# Review of a nanobody against a Planctomycetia MPN domain protein

The starting design was a nanobody that sat against the strands and adjoining loops of its target, an MPN domain-containing protein from Planctomycetia. All structures and outcomes here were computed rather than measured, and real binding may differ.

Target sequence: MITDGLQEEFHVVTLDTKHRMIGSHQITVGTLDASLVHPREVFRRAIRDASSCILLAHNHPSGDHAPSREDIEVTDRLTKAGQVVGINVLDHIVVAREGCVSIREYV

Starting nanobody: QVQLVESGGGSVQAGGSLRLSCAASGSISNFFAVGWFRQAPGKEREGVAALLPFINNAYYANSVKGRFTVSLDNAKNTVYLQMNSLKPEDTALYYCAATHVYPLRLLRPESYDYWGQGTQVTVSA

A model of the two together, with the target as the first chain:
């Protein structure tokens, strides 16, 4: 479970064809960096779970849930990789103390 | 088999507060999302907030941000909607809804499979 903790955590939630959760996997801990959230690590987990699609989720320790430029760039990069792999990225949820934001619905 | 029962509705003057409850027959944590919706007479049902149990956090409609808060009590298997600074335009029949799948749109009624009967909230000027 992603929490509004002291460090940023980036997770991939794997989903079946009906969008039910198969699993949740922590990819990174620490400041979110697009180069550290590598498509091969994300999609290795997604393929192992036999996923149809995935969700991305991470927290902002500062409590600000507005998506950063890096959040949007990571989402775009993984979405493009997913299109090639055949495992769509459905959404990216940014979690903060006071609520969360869906990047798909934000943009 | 899934049953959702809302309670806590009533009448209040503008500026007041109410807390709605949504009790589920099954474990709330088994749902991907639990939403609060409302419908005023002559209007379409609209989303108010969506709780995502797996992150224990919620997405809010812009019209209620800062005034409404969703919380989950796992021990009581109940989701709450705390409504503060109520306005006459908040008057509506309030519904709890749930789904086992990730909603394509967090605040769209079409994304939710199970529905309660509703509880009336009336806010007088």
């Amino acid at each position: 479970m992603i929490t509004d903790g002291l460090q940023e955590e980036f997770h991939v939630v794997t989903l079946d064809t009906k969008h039910r959760m198969i699993g949740s996997h922590q990819i990174t801990v620490g400041t979110l960096d697009a180069s550290l959230v590598h498509p091969r690590e994300v999609f290795r987990r997604a393929i192992r779970d036999a996923s149809s699609c995935i969700l991305l989720a991470h927290n902002h320790p500062s409590g600000d849930h507005a998506p950063s430029r890096e959040d949007i760039e990571v989402t775009d990069r993984l979405t493009k990789a997913g299109q090639v792999v055949g495992i769509n990225v459905l959404d990216h949820i940014v979690v903060a103390r006071e609520g969360c934001v869906s990047i798909r619905e934000y943009v | 088999q899934v049953q959702l029962v809302e309670s806590g509705g009533g009448s209040v003057q503008a500026g007041g507060s109410l807390r709605l409850s949504c009790a589920a027959s099954g474990s709330i944590s088994n749902f991907f999302a639990v939403g609060w919706f409302r419908q005023a007479p002559g209007k379409e049902r609209e989303g108010v907030a969506a709780l995502l149990p797996f992150i224990n956090n919620a997405y809010y409609a812009n019209s209620v941000k800062g005034r409404f808060t969703v919380s989950l009590d796992n021990a009581k298997n109940t989701v709450y909607l705390q409504m503060n600074s109520l306005k006459p335009e908040d008057t509506a029949l309030y519904y709890c809804a749930a789904t086992h799948v990730y909603p394509l749109r967090l605040l769209r009624p079409e994304s939710y499979d199970y529905w309660g009967q509703g509880t009336q909230v009336t806010v007088s000027a």

Numbering runs sequentially along each chain, not by an antibody scheme. The binder's CDR1 placed F32 against target L15, M21 and L55. In CDR2, F54 lay on target V13 and M21, while I55, N57, A58 and Y59 met the target stretch from V95 to C100. In CDR3, V101 and Y102 reached the target loop around H19, Y102 also met target L55 and D91, and L106 rested on target E105. Each variant was compared with its parent, the best design at the time.

1. Applied to this binder, Y102L was predicted to be highly detrimental to binding. The tyrosine had packed against target L55 and D91, hydrogen-bonded to D91 and paired its backbone with that of target H19. Leucine has neither the ring nor the hydroxyl, and the variant could not be placed reliably.

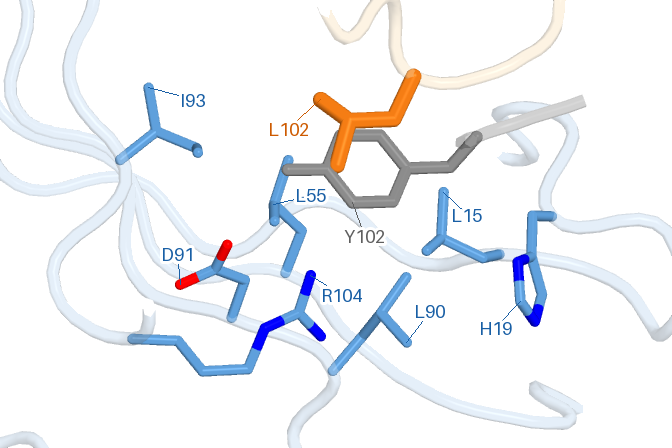
Y102L, with the old side chain in gray, the new one in orange and target residues, including H19, L55 and D91, in blue. These views use one predicted model apiece and draw its polar contacts as dashes; the text follows the consensus of the predictions, so the two can differ.

2. The L52K variant showed much poorer predicted binding. This CDR2 leucine had only grazed target I93 and C100, yet with lysine no dependable pose emerged. A charge beside those nonpolar residues was probably costly.

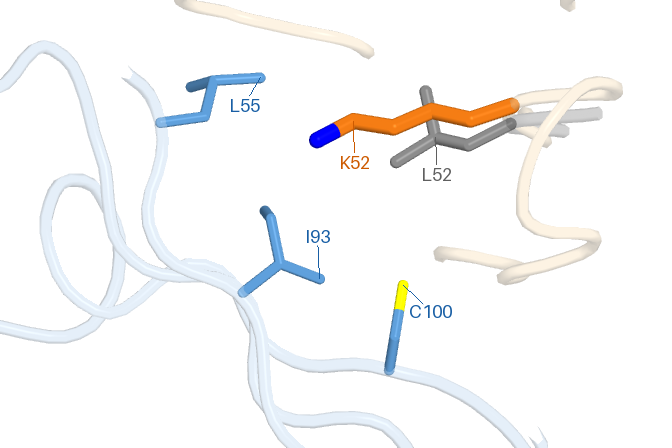
L52K laid onto the parent's pose, with target L55, I93 and C100.

3. What N57R did to modelled binding was weaken it greatly. The asparagine had lain against target V95 and G99 and hydrogen-bonded to the backbone of A96, G99 and C100. With arginine the binding mode was uncertain, suggesting that a long, charged side chain could not replace a short amide so near the target's main chain.

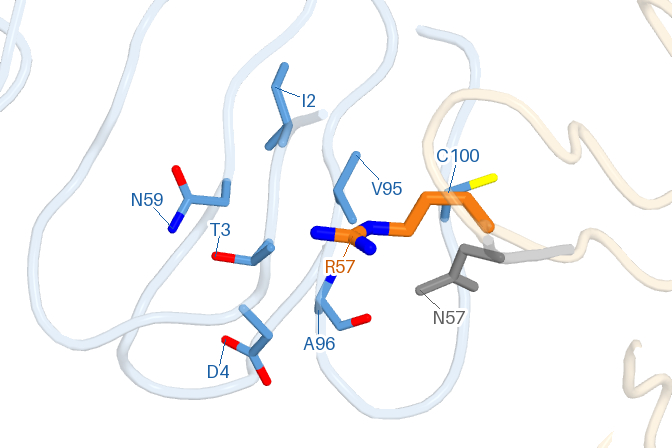
N57R laid onto the parent's pose, with target residues including V95, A96 and C100.

4. Under R105G, the predicted interface became neither stronger nor weaker. This CDR3 arginine had been near the like charge of target R104, and glycine made no lasting contact. Removing the apparent repulsion brought no clear gain, so the parent stayed.

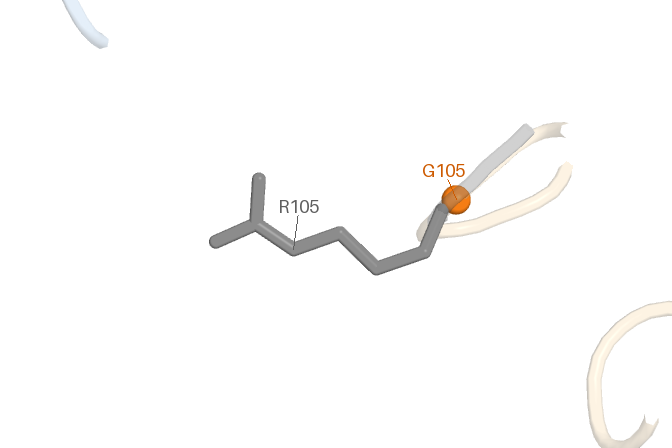
R105G, with the parent laid onto the new pose and no target residue near enough to draw.

5. R105E was predicted to be neutral for binding and was not kept. Glutamate could in principle have paired with target R104, but it found no steady partner, and binder N57 lost its hydrogen bond to target A96. Together with the glycine result, this suggested that charge here mattered little.

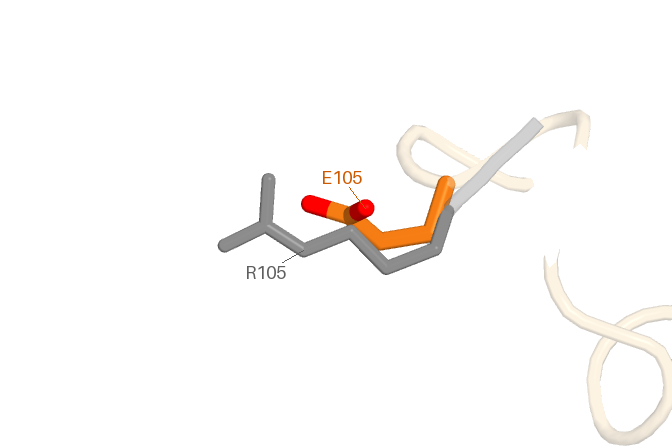
R105E, with the parent laid onto the new pose and no target residue within drawing range.

6. The L52Y variant showed poorer computed binding. Tyrosine packed against target I93 and C100, which leucine had merely brushed. The added contact did not explain the decline, though the larger ring may have been awkward to accommodate.

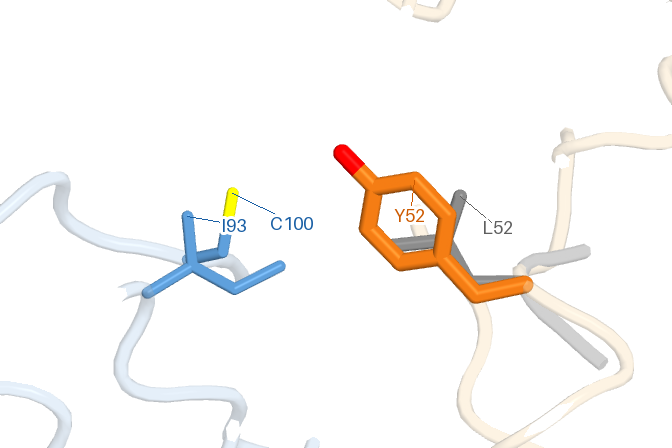
L52Y beside target I93 and C100, with the parent laid onto the new pose.

7. The predicted effect of L52I was to weaken binding. Isoleucine lay against target V95 instead of I93 and C100, and binder V101 lost its packing on target H19. Since the change preserved size and hydrophobicity, side-chain shape appeared to matter.

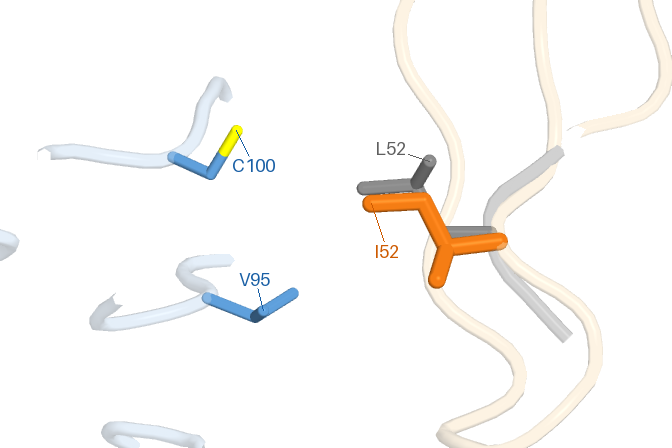
L52I beside target V95 and C100, with the parent laid onto the new pose.

8. Under V101T, the modelled interface became stronger, and this variant became the parent. Threonine packed against target K18 and H19 just as valine had, so the contacts did not account for the gain. A similarly shaped but more polar side chain may have suited that polar loop.

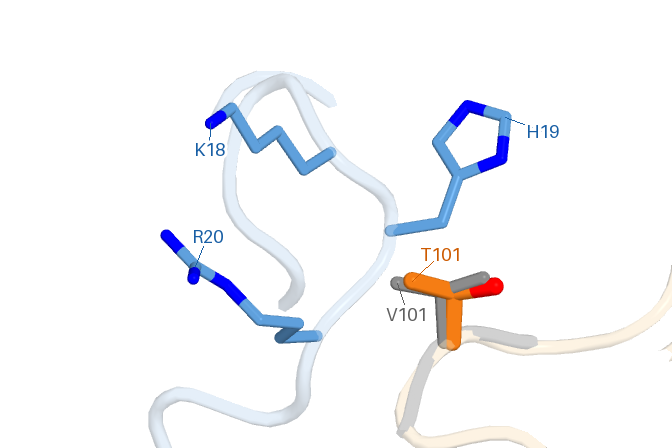
V101T with target K18, H19 and R20.

9. Applied to the V101T parent, L106Y was predicted to benefit binding and was carried forward. The backbone hydrogen bond to target E105 remained, while the packing moved from E105 to S102. Binder F54 also gained contact with target I93 as binder L52 lost its packing there. Either the ring's fit against S102 or this nearby adjustment could have helped.

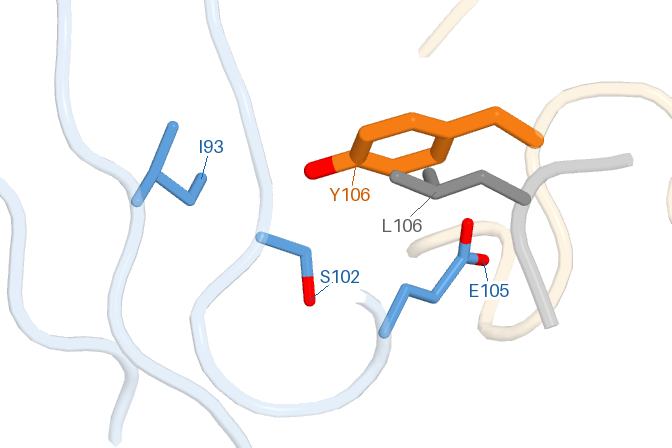
L106Y with target I93, S102 and E105.

10. The I55M variant showed much poorer predicted binding than its V101T/L106Y parent. Methionine kept target V95 and C100 and traded I2 for I93. However, binder F54 lost target I93, and binder Y106 lost both its packing on target S102 and its bond to E105. The longer side chain may have displaced its neighbours.

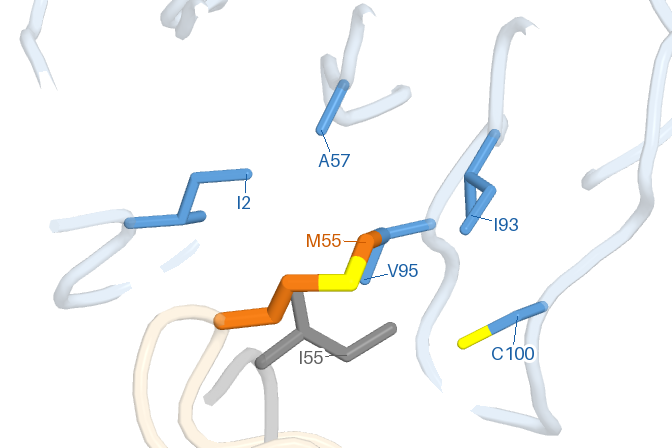
I55M with target I2, A57, I93, V95 and C100.

11. What L52I did to computed binding in the V101T/L106Y parent was weaken it sharply. Leucine had lightly touched target I93 and C100. Isoleucine kept only the faint I93 contact, and binder F32 came away from target R20. As before, branching next to the backbone seemed to disturb contacts elsewhere.

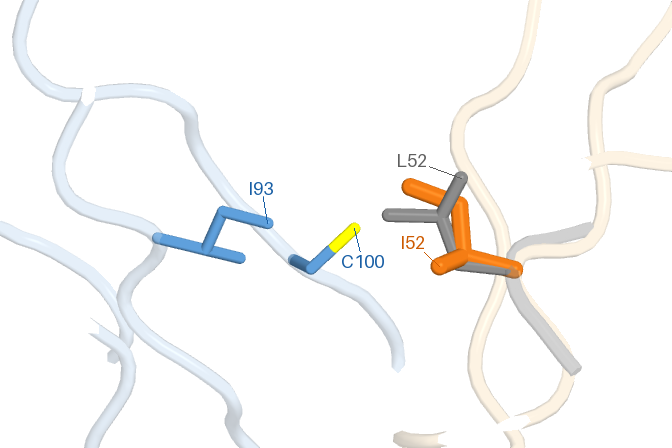
L52I with target I93 and C100.

12. Under N57Q, the predicted interface became far weaker. Asparagine had packed against target V95 and G99 and bonded to the backbone of A96 and C100. Glutamine instead met target G5 and N59 in a different pose. An extra methylene apparently put the amide out of register with its partners.

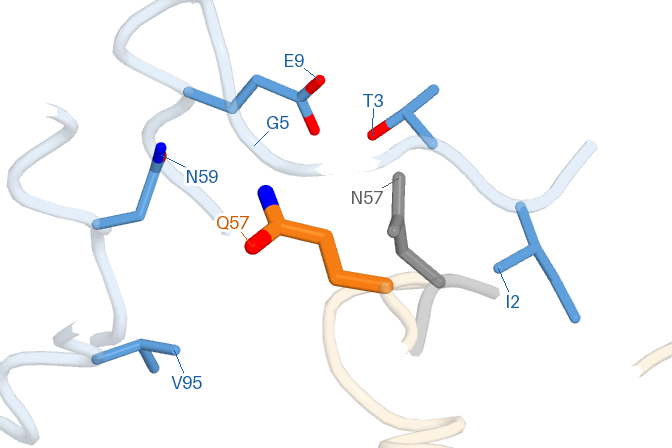
N57Q with target residues including G5, N59 and V95, the parent laid onto the new pose.

13. N57H was predicted to be severely detrimental to binding. The asparagine's hold on the target backbone gave way to a complex with no trustworthy pose. Histidine can form hydrogen bonds, but like arginine and glutamine it probably lacked the required size and geometry.

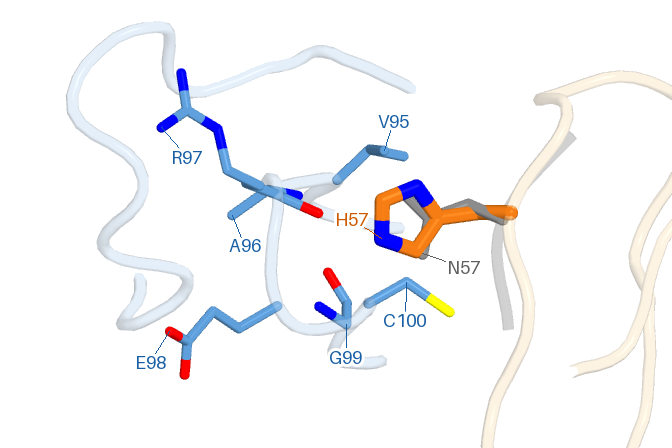
N57H with the target stretch from V95 to C100.

14. The P103T variant showed better modelled binding and became the parent. Neither proline nor threonine made steady target contact from this CDR3 position, but the pose shifted. Binder F54 left target M21 and gained H11, S24 and A57, while binder F32 lost target L15 and R20. Releasing proline's backbone constraint may have let the binder settle differently.

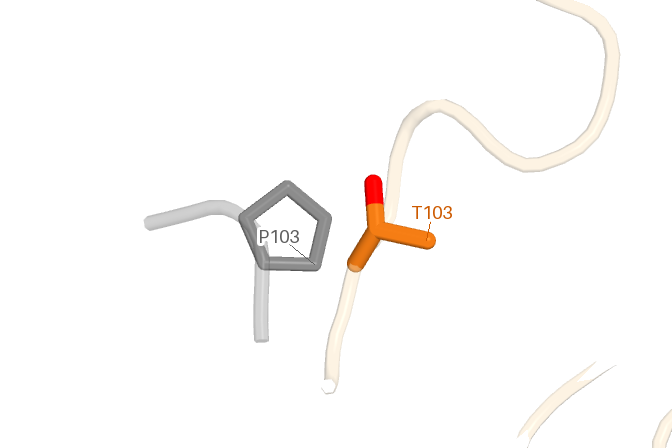
P103T, with no target residue close enough to draw.

15. Y59L left the predicted binding of the V101T/P103T/L106Y parent about as it was and was not adopted. Tyrosine had covered target R97 through C100 and bonded to the backbone of A96, whereas leucine reached only G99. New contacts of binder L52 with target V95 and binder I55 with target N59 may have compensated.

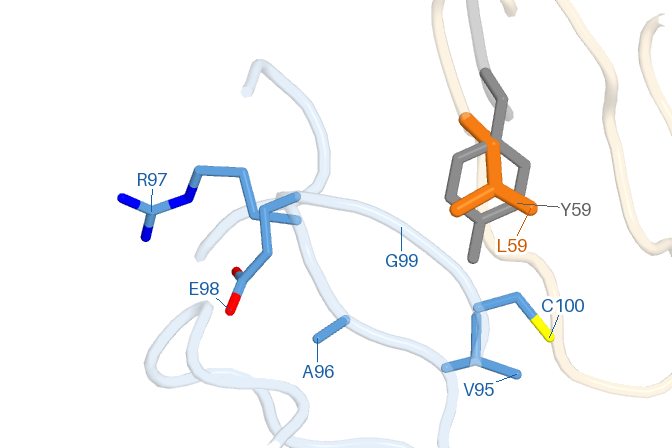
Y59L with the target stretch from V95 to C100.

16. Under F32V, the computed interface became much weaker. Phenylalanine had rested on target M21 and L55, and with valine the binder had no reliable placement. The smaller side chain probably could not span that hydrophobic patch.

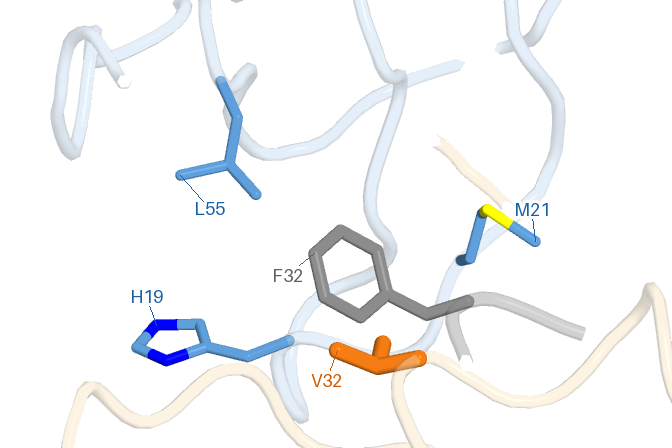
F32V with target H19, M21 and L55.

17. Applied to the same parent, Y102K was predicted to harm binding greatly. Tyrosine had packed against target L55, L90, D91 and I93, with hydrogen bonds to D91 and the H19 backbone. Lysine kept L55 and I93 and formed a salt bridge with D91, but lost L90 and H19. The pose shifted, binder F54 left target H11, and binder Y106 lost its bond to target C100. Charge pairing seemed a poor substitute for the ring and its hydroxyl.

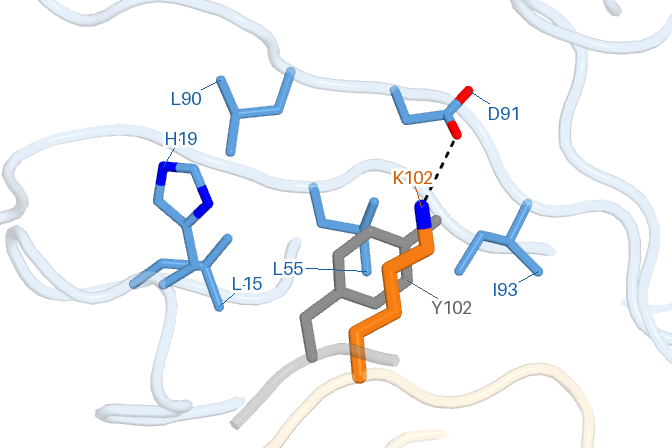
Y102K with target L15, H19, L55, L90, D91 and I93.

The best design overall was V101T/P103T/L106Y. It was predicted to bind far better than the start, and its interface was modelled with confidence.

Final nanobody: QVQLVESGGGSVQAGGSLRLSCAASGSISNFFAVGWFRQAPGKEREGVAALLPFINNAYYANSVKGRFTVSLDNAKNTVYLQMNSLKPEDTALYYCAATHTYTLRYLRPESYDYWGQGTQVTVSA

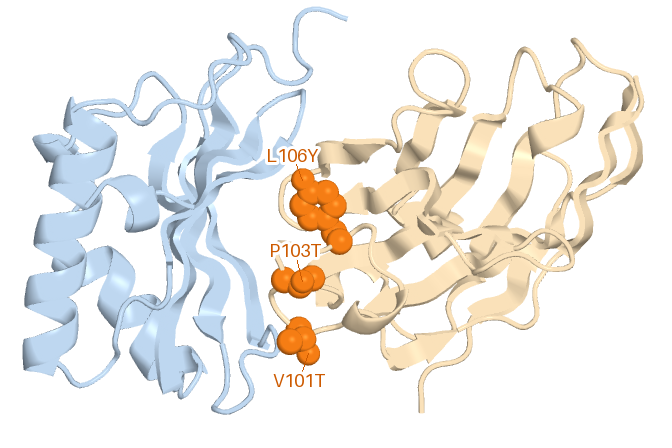
The final complex, with the target in pale blue, the binder in pale orange and the V101T/P103T/L106Y side chains as orange spheres.

Against this target, the predictions favored aromatic side chains on the hydrophobic surface: binder F32 on target M21 and L55, and binder Y102 on target L55, L90 and I93, with a hydrogen bond to D91. In CDR2 they favored leucine at 52, isoleucine at 55 and asparagine at 57, although these were tested only before P103T, and the final N57 retained just its packing on target V95. The final interface also included binder F54 on target H11, V13, S24 and A57, binder H100 along target R20 and M21, binder L104 on target C100, and a salt bridge from framework K65 to target E98. None of those binder positions was varied.

The predicted gains all came from CDR3, with threonine at 101 and 103 and tyrosine at 106, which ended up against target C100. Binder positions 59 and 105 tolerated the changes tried without improving. The predictions argued against replacing the rings at 32 and 102 with non-aromatic side chains, lengthening 55, enlarging 57, or altering the charge, bulk or branching at 52, however slight its contact looked.